# Reshaping a nanobody against a universal stress protein

The nanobody covered a patch of a universal stress protein made up of one face of a helix, the loop leading into it and the end of a neighbouring strand. Much of this surface was nonpolar, with polar and charged side chains around it.

Target sequence: MSYQNILVGVDGSKQADMAFEKAVDTAKTNDAKLYLLSIINGERYPSTGPGGYGFVSHSIYDSAIETMQKKLADYKKKAEAAGIKDVETDVKVGNAKVELAERYPKENDIDLIIIGATGLNVVGRLLVGSTAAYTIREAPCDVTVVKTNLKNQKLDIKETTYPEM

Starting nanobody: QWQLVESGGGLVQAGGSLRLSCTASGFNADIIFEGWYRQTAGNEREWVAFIFNFGLEIYADSVKGRFTISRDNAKNTVYLQMNSLKPEDTAVYYCAAYGVDLDDPSGLPYWYWGQGTPVTVSS

Structure prediction before any mutation:
Amino acid sequence: MSYQNILVGVDGSKQADMAFEKAVDTAKTNDAKLYLLSIINGERYPSTGPGGYGFVSHSIYDSAIETMQKKLADYKKKAEAAGIKDVETDVKVGNAKVELAERYPKENDIDLIIIGATGLNVVGRLLVGSTAAYTIREAPCDVTVVKTNLKNQKLDIKETTYPEM
Amino acid sequence: QWQLVESGGGLVQAGGSLRLSCTASGFNADIIFEGWYRQTAGNEREWVAFIFNFGLEIYADSVKGRFTISRDNAKNTVYLQMNSLKPEDTAVYYCAAYGVDLDDPSGLPYWYWGQGTPVTVSS
């Protein structure tokens, strides 16, 4: 049975870009509608409160949404140039795991979720990240975890796996 | 103890450039985003640019196309490249990070602030 509604999460990381490329190829093969979803984690951002420097300005969220919308428009153009007939983009503020794995798929009748593997353990092996693990457990549909590009080559994962700030 | 230390401020003529640096030390946190606020005399602080933990960069409208934020994870340093500076960019620039202290069991995010570095753009 072919997939009709394919979802991929996009966050601008190299791993998400590989997932996007696989999602485009899969949507093309299945003649499916492709959904591009970006999520800004809103649960970790405080709402506006009275006075002082503790606030996160609403304009920070607005700017992040606008910027992600522009980035998704570029991804949409790439998917359309590759031959995908029906591409929809969305930016959500919320819990990234819940939106990607549960809420968005139910709202849009998603039958395949394509996600990038994330993370790298101390010994340099690619690990399934917390979002990917959650999605595998909780999603109402098939999930593909992308570890390689379309030529079956692994991503070069170096210093970016150390959380240095 | 967490510290954010800014450097690179100073006096520059209009049309010139400056690069601000912010280095974090004692840093055991899950950072949501980090970047820069600025404060002009007699006004509240306003945000300038931020970079999110997943790499998204945002800019205030007044600095888009002129300022670039970047991060060097190996050095725990965030940079603000300020080009085509205008007299209205004159302000004290504050490094700021918003994140969760991994040693704090509450899990609540807080702002962390640098001391500020003055930037003056003349003529």

All complexes described here were modelled, and every binding outcome is a prediction drawn from them, not a measurement. Residues are numbered sequentially along each chain, not by an antibody scheme, and belong to the nanobody unless labelled as the target's.

At the start, CDR2 and framework residue Trp47 lay along the target helix from Ser59 to Lys71, while Phe33 in CDR1 and Trp111 in CDR3 met target Val56 in the loop. Each mutant was made from, and compared with, the best design so far, called the template.

## 1. Trp111Phe

Trp111Phe, in CDR3, was predicted to be neutral. The binder shifted, the smaller ring traded target Val56 for target Phe55, and framework Trp113 joined it there. The new contacts may have offset the lost one, and the starting design remained the template.

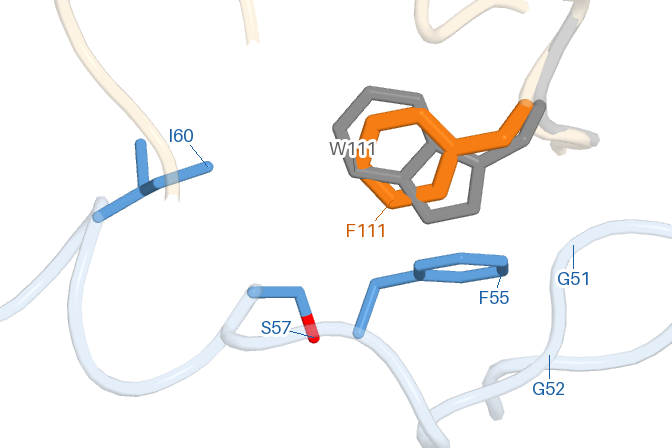
Trp111Phe near target Gly51, Gly52 and Phe55, with the old binder laid onto the new pose, the old side chain gray, the new one orange and target residues blue. These views use one predicted model apiece and draw its polar contacts as dashes; the text goes by what most predictions agree on, which may be fewer bonds.

## 2. Ile58Leu and Tyr98Gly

The mutant carrying Ile58Leu in CDR2 and Tyr98Gly in CDR3 ranked worse. Ile58 had rested against target Ile60, Ser63 and Ala64, whereas Tyr98 had only grazed target Arg44, Tyr45 and Pro46. The mutant could not be placed reliably, and either substitution could have been responsible.

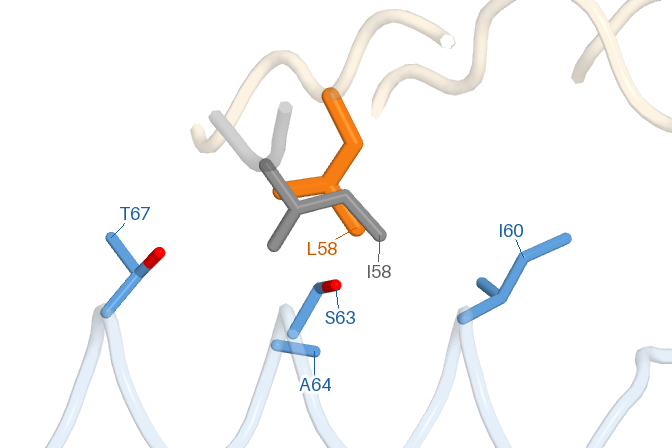
Ile58Leu beside target Ile60, Ser63, Ala64 and Thr67.

## 3. Phe52Asn and Phe54Pro

Together, Phe52Asn and Phe54Pro in CDR2 were predicted to weaken binding. Phe52 had covered target Ala64, and Phe54 had lightly touched target Asp11 and Met68. No dependable pose emerged. Lost nonpolar contact and a loop constrained by proline were both plausible causes.

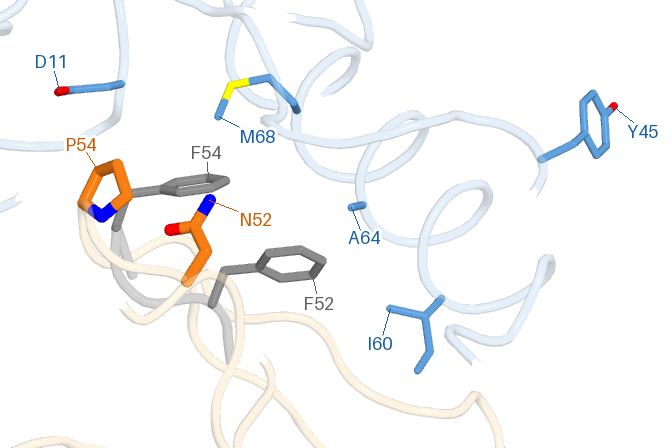
Phe52Asn and Phe54Pro near target Asp11, Ala64 and Met68.

## 4. Phe33Trp

Phe33Trp, in CDR1, was predicted to be deleterious. The original ring had sat against target Val56 and Ile60, but with tryptophan the binding mode became uncertain. Since both side chains are aromatic, the extra bulk was the likelier problem.

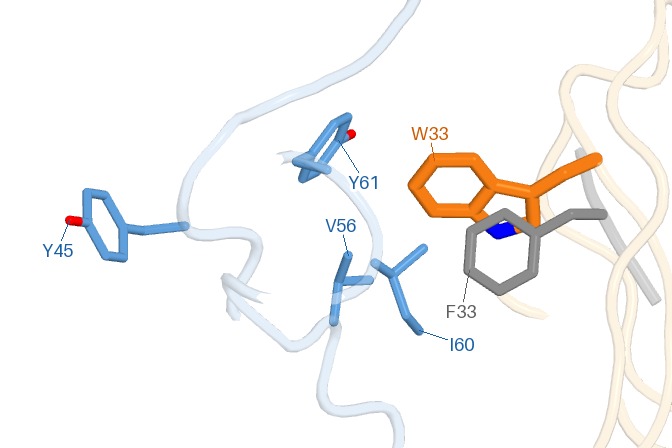
Phe33Trp among target Tyr45, Val56, Ile60 and Tyr61.

## 5. Phe50Val and Phe52Leu

With Phe50Val and Phe52Leu in CDR2, the mutant ranked about level with the template, which was retained. The two rings had pressed on target Ile60 and Ala64, respectively. In the shifted pose, Val50 just reached target Ile60, and Leu52 skimmed target Ile40 and Ala64. Apparently, smaller hydrophobic side chains could stand in for these rings.

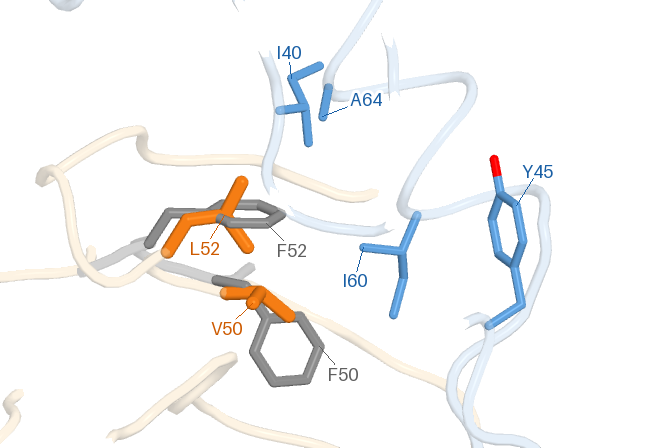
Phe50Val and Phe52Leu facing target Ile40, Ile60 and Ala64.

## 6. Ile32Tyr and Ile58Arg

Combining Ile32Tyr in CDR1 with Ile58Arg gave a mutant predicted to bind worse. Ile32 had leaned on target Tyr45 and Ile58 on the target helix, but the new complex was too uncertain to interpret. A long, charged arginine may have suited that largely nonpolar spot poorly, although the tyrosine could also have contributed.

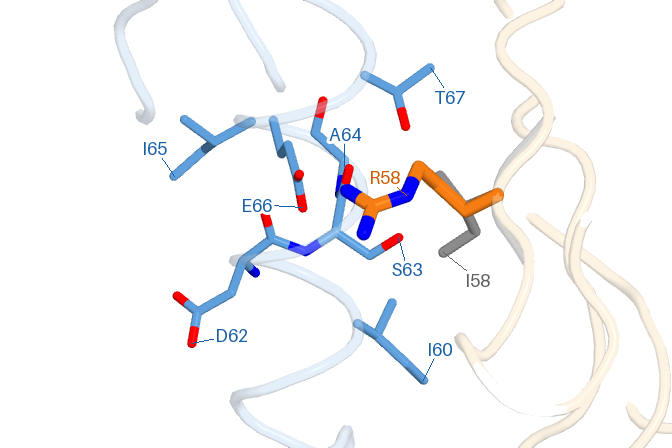
Ile58Arg, with the mutant laid onto the earlier pose, near target Ile60, Ser63, Ala64 and Thr67.

## 7. Asn53Asp and Trp111Phe

Asn53Asp in CDR2, paired with Trp111Phe, ranked better, and this mutant became the template. Asn53 had made no steady contact, whereas Asp53 brushed target Asn41, and Phe111 kept its predecessor's contact with target Val56. As the binder shifted, Phe52 gained target Ile40 and Tyr61, and Phe54 also reached target Ile40. Because Trp111Phe alone had been neutral, Asp53 seemed to matter, alone or with Phe111, perhaps by seating the neighbouring rings more closely.

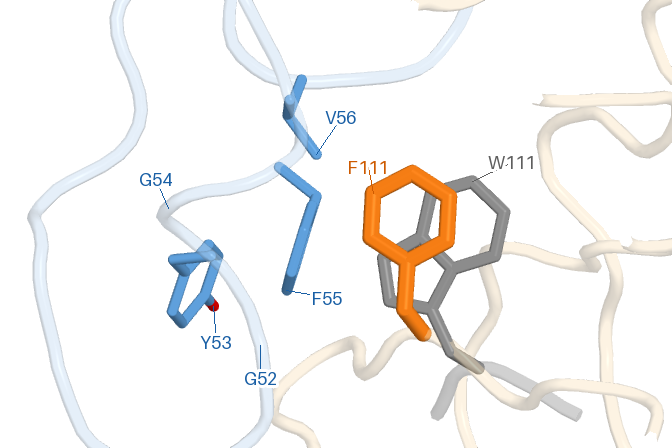
Trp111Phe beside the target loop from Gly52 to Val56.

## 8. Tyr98Phe

Tyr98Phe was predicted to weaken binding. In the new template, Tyr98 had lain against target Val56. Without the hydroxyl, the pose changed and the ring made only glancing contact with target Tyr45, suggesting that in this setting it had lost a useful seat.

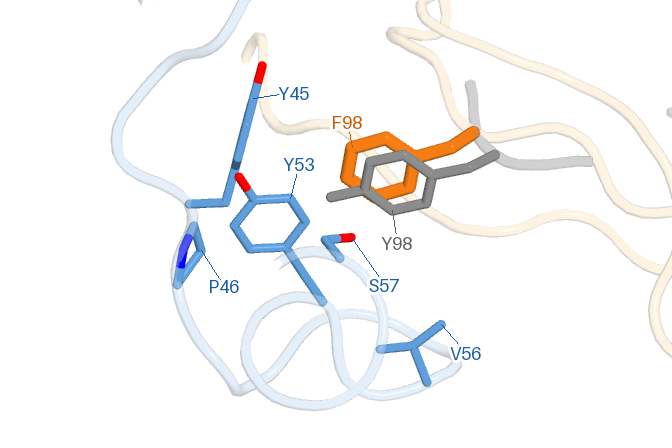
Tyr98Phe near target Tyr45, Tyr53 and Val56.

## 9. Phe33Val

The Phe33Val mutant ranked worse. Phe33 had spanned target Val56, Ile60 and Tyr61, while valine found no lasting partner. The binder moved, giving Asp30 a salt bridge to target Arg44 and bringing Ile32 against target Arg44 and Tyr45, but Phe52 and Phe54 lost the contacts gained in mutant 7. With tryptophan also unfavourable, position 33 appeared to need a side chain of about phenylalanine's size.

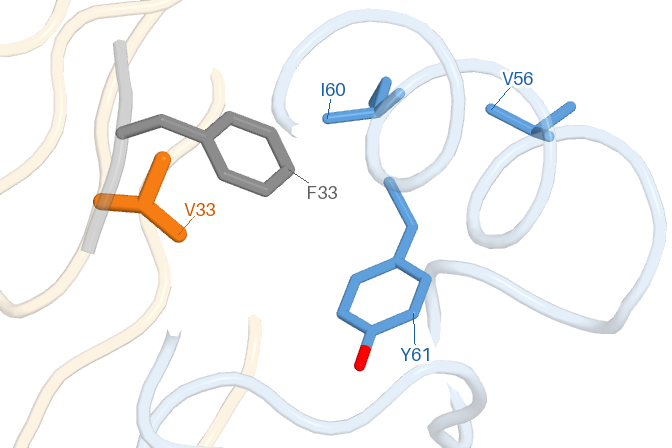
Phe33Val opposite target Val56, Ile60 and Tyr61.

## 10. Ile58Ala and Tyr110Ser

The mutant with Ile58Ala and, in CDR3, Tyr110Ser was predicted to bind far worse. It had no trustworthy pose. Alanine would fill less of the space against target Ile60, Ser63 and Ala64, which may have mattered more than Tyr110's faint contact with target Pro50, but the two effects were not separated.

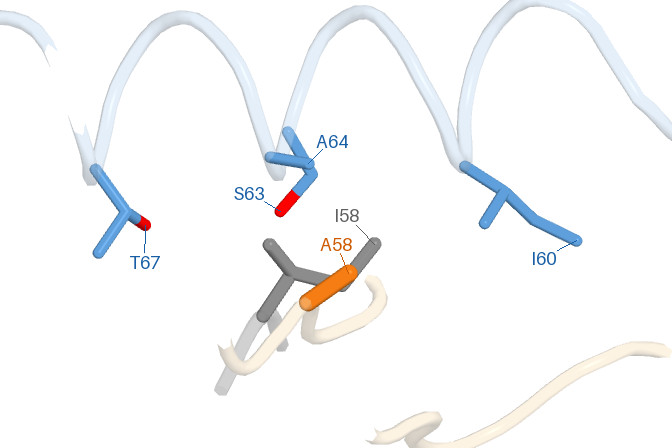
Ile58Ala facing target Ile60, Ser63, Ala64 and Thr67.

## 11. Pro109Gly and Phe111Trp

The CDR3 pair Pro109Gly and Phe111Trp was predicted to be neutral, leaving the template unchanged. Pro109 had lacked a steady partner, whereas Gly109 grazed target Glu43, and residue 111 moved from target Val56 to target Gly49 and Ser57. In the altered pose, Ile32 and Leu102 met target Asn41, and Tyr98 hydrogen-bonded to target Glu43. Meanwhile Trp47, Leu56 and Ile58 each lost some contact with the target helix, so gains and losses may have cancelled.

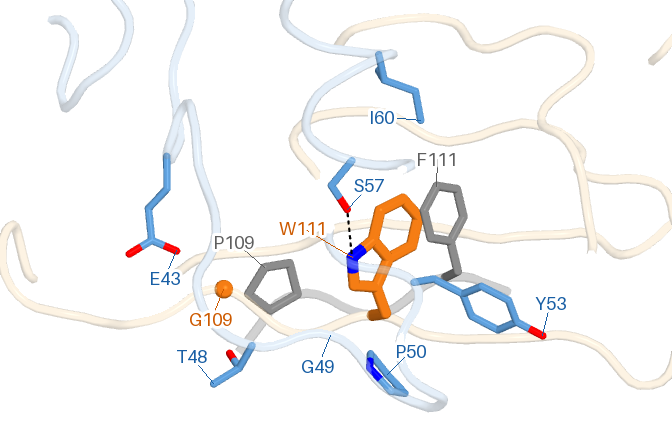
Pro109Gly and Phe111Trp near target Glu43, Gly49 and Ser57.

## 12. Ile58Tyr

Ile58Tyr was predicted to be strongly deleterious. Isoleucine had fitted against target Ile60, Ser63 and Ala64, and with tyrosine no reliable complex was obtained. This single substitution isolated position 58. Along with the less conclusive leucine, arginine and alanine double mutants, it suggested that the helix surface favoured isoleucine's compact, branched shape.

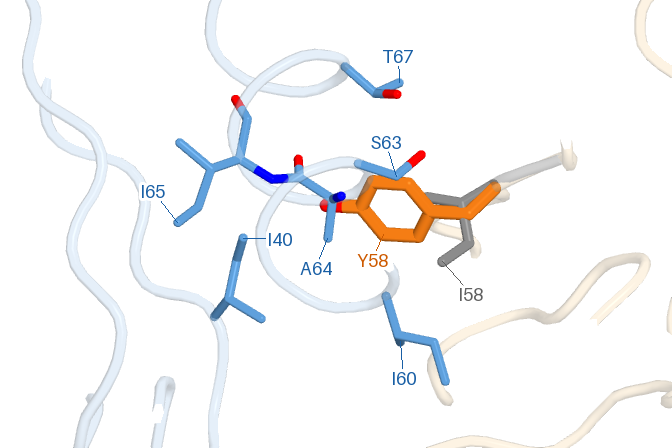
Ile58Tyr, with the mutant laid onto the earlier pose, beside target Ile60, Ser63 and Ala64.

## 13. Leu56Met and Phe111His

Introducing Leu56Met in CDR2 with Phe111His produced a mutant that ranked worse. Met56 kept target Ala64, Thr67 and Met68 but lost target Lys71. The more polar His111 only skimmed target Gly54, Phe55 and Val56, where phenylalanine had lain against the valine. The shift also separated Phe52 from target Tyr61 and Phe54 from target Ile40. Looser packing probably explained the result, though neither substitution could be singled out.

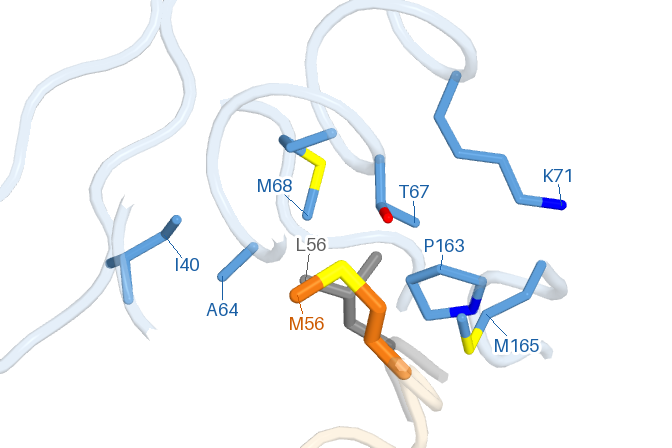
Leu56Met among target Ala64, Thr67, Met68 and Lys71.

## 14. Phe33Glu and Pro109Val

Phe33Glu with Pro109Val was predicted to weaken binding greatly. The binder's placement became uncertain. Putting a carboxylate where a ring had met target Val56, Ile60 and Tyr61 would probably be costly, because buried charges give up their water. Pro109 had made no steady contact, but replacing it might have altered CDR3.

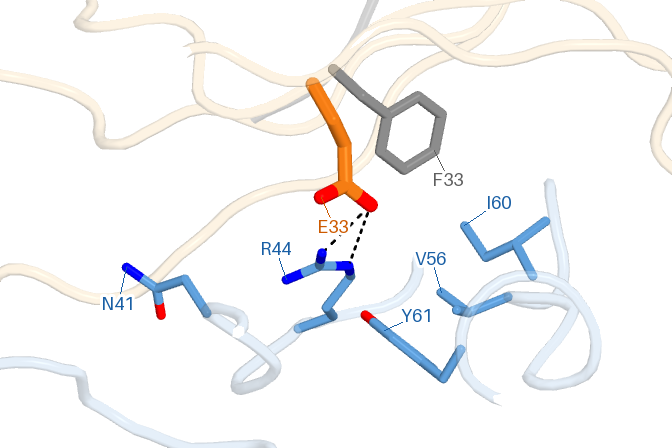
Phe33Glu near target Arg44, Val56, Ile60 and Tyr61.

## 15. Phe50Leu and Tyr98Phe

Phe50Leu and Tyr98Phe were together predicted to strengthen binding, and both entered the template. Leu50 kept the contact with target Ile60, while residue 98 extended from target Val56 to take in target Tyr45 and Tyr53 as well. In the adjusted pose, Pro109 formed a backbone hydrogen bond to target Tyr53, although Phe33 lost target Tyr61.

Tyr98Phe alone had ranked worse on the same template, so its context mattered. The smaller Leu50 may have let the binder settle so that Phe98 could reach both target tyrosines.

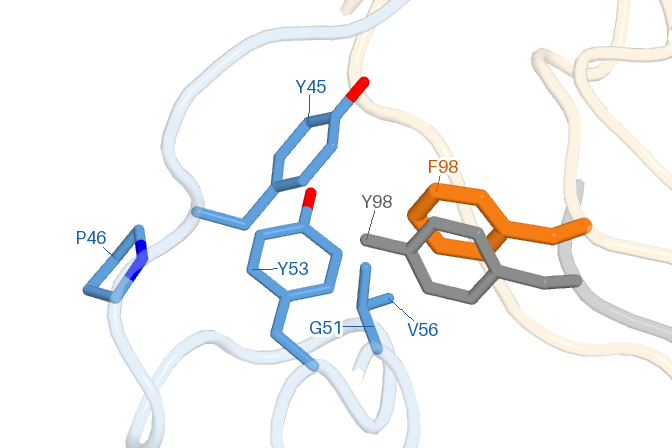
Tyr98Phe among target Tyr45, Pro46, Tyr53 and Val56.

## 16. Phe54Asn

Phe54Asn was predicted to be beneficial and was carried forward. The ring had contacted target Asp11, Ile40 and Met68, whereas asparagine only brushed target Asp11, Ile39 and Met68, and Leu56 now reached target Ile40. A small polar residue may have been a better neighbour for the target's aspartate, but the contacts alone did not clearly explain the gain.

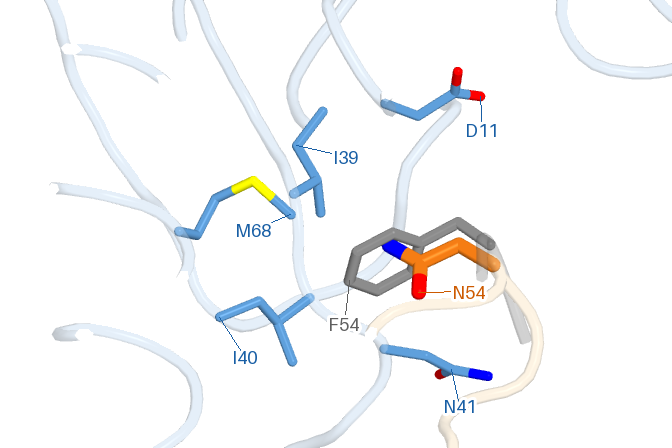
Phe54Asn near target Asp11, Ile39, Ile40 and Met68.

## 17. Ile32Ser and Phe111Arg

The mutant combining Ile32Ser and Phe111Arg ranked far worse. Ser32 kept only a trace of isoleucine's contact with target Asn41. Phe111 had lain against target Gly52, Phe55 and Val56, its backbone hydrogen-bonded to that of target Gly51, but Arg111 retained only target Phe55. As the binder moved, Phe98 gained target Phe55, while Arg45, Trp47 and Phe52 lost their packing against target Phe55, Ser59 and Tyr61, respectively. Both substitutions made a nonpolar side chain polar, and either may have contributed.

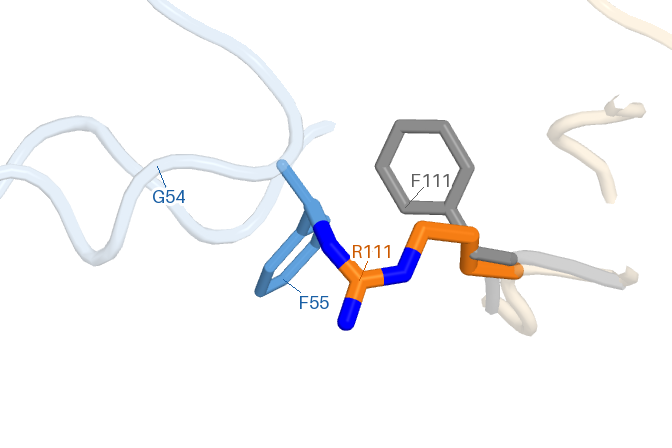
Phe111Arg near target Gly54 and Phe55, with the old binder laid onto the new pose.

## The final design and what the target favoured

The best design was mutant 16, which carried Phe50Leu, Asn53Asp, Phe54Asn, Tyr98Phe and Trp111Phe. It ranked far better than the starting nanobody, and its interface was modelled with confidence.

Final sequence: QWQLVESGGGLVQAGGSLRLSCTASGFNADIIFEGWYRQTAGNEREWVALIFDNGLEIYADSVKGRFTISRDNAKNTVYLQMNSLKPEDTAVYYCAAFGVDLDDPSGLPYFYWGQGTPVTVSS

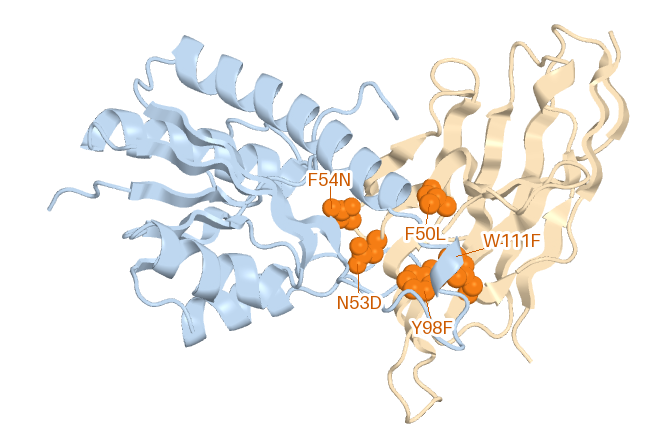
The whole final complex, with the target pale blue, the binder pale orange and side chains that differ from the start shown as orange spheres.

Along the target helix, the predictions favoured a hydrophobic face built from Phe33, Trp47, Leu50, Phe52, Leu56 and Ile58. The clearest preferences were for phenylalanine at 33 and isoleucine at 58, both against target Ile60, whereas positions 50 and 52 tolerated smaller nonpolar residues. Near the target strand, the best design used small polar side chains: Asn54, and Asp53 hydrogen-bonded to target Asn41.

At the target loop, the predictions favoured aromatic rings supported by hydrogen bonds. Phe98, in the company of Leu50, met target Tyr45, Tyr53 and Val56. Phe111 and framework Tyr37, Arg45 and Trp113 gathered around target Phe55, and tryptophan had also been tolerated at 111.

The predictions argued against enlarging or shrinking Phe33, replacing Ile58, or introducing Phe98 without Leu50. On the weaker evidence of double mutants, they also discouraged charge at 33 or 58 and polar or charged side chains at 111.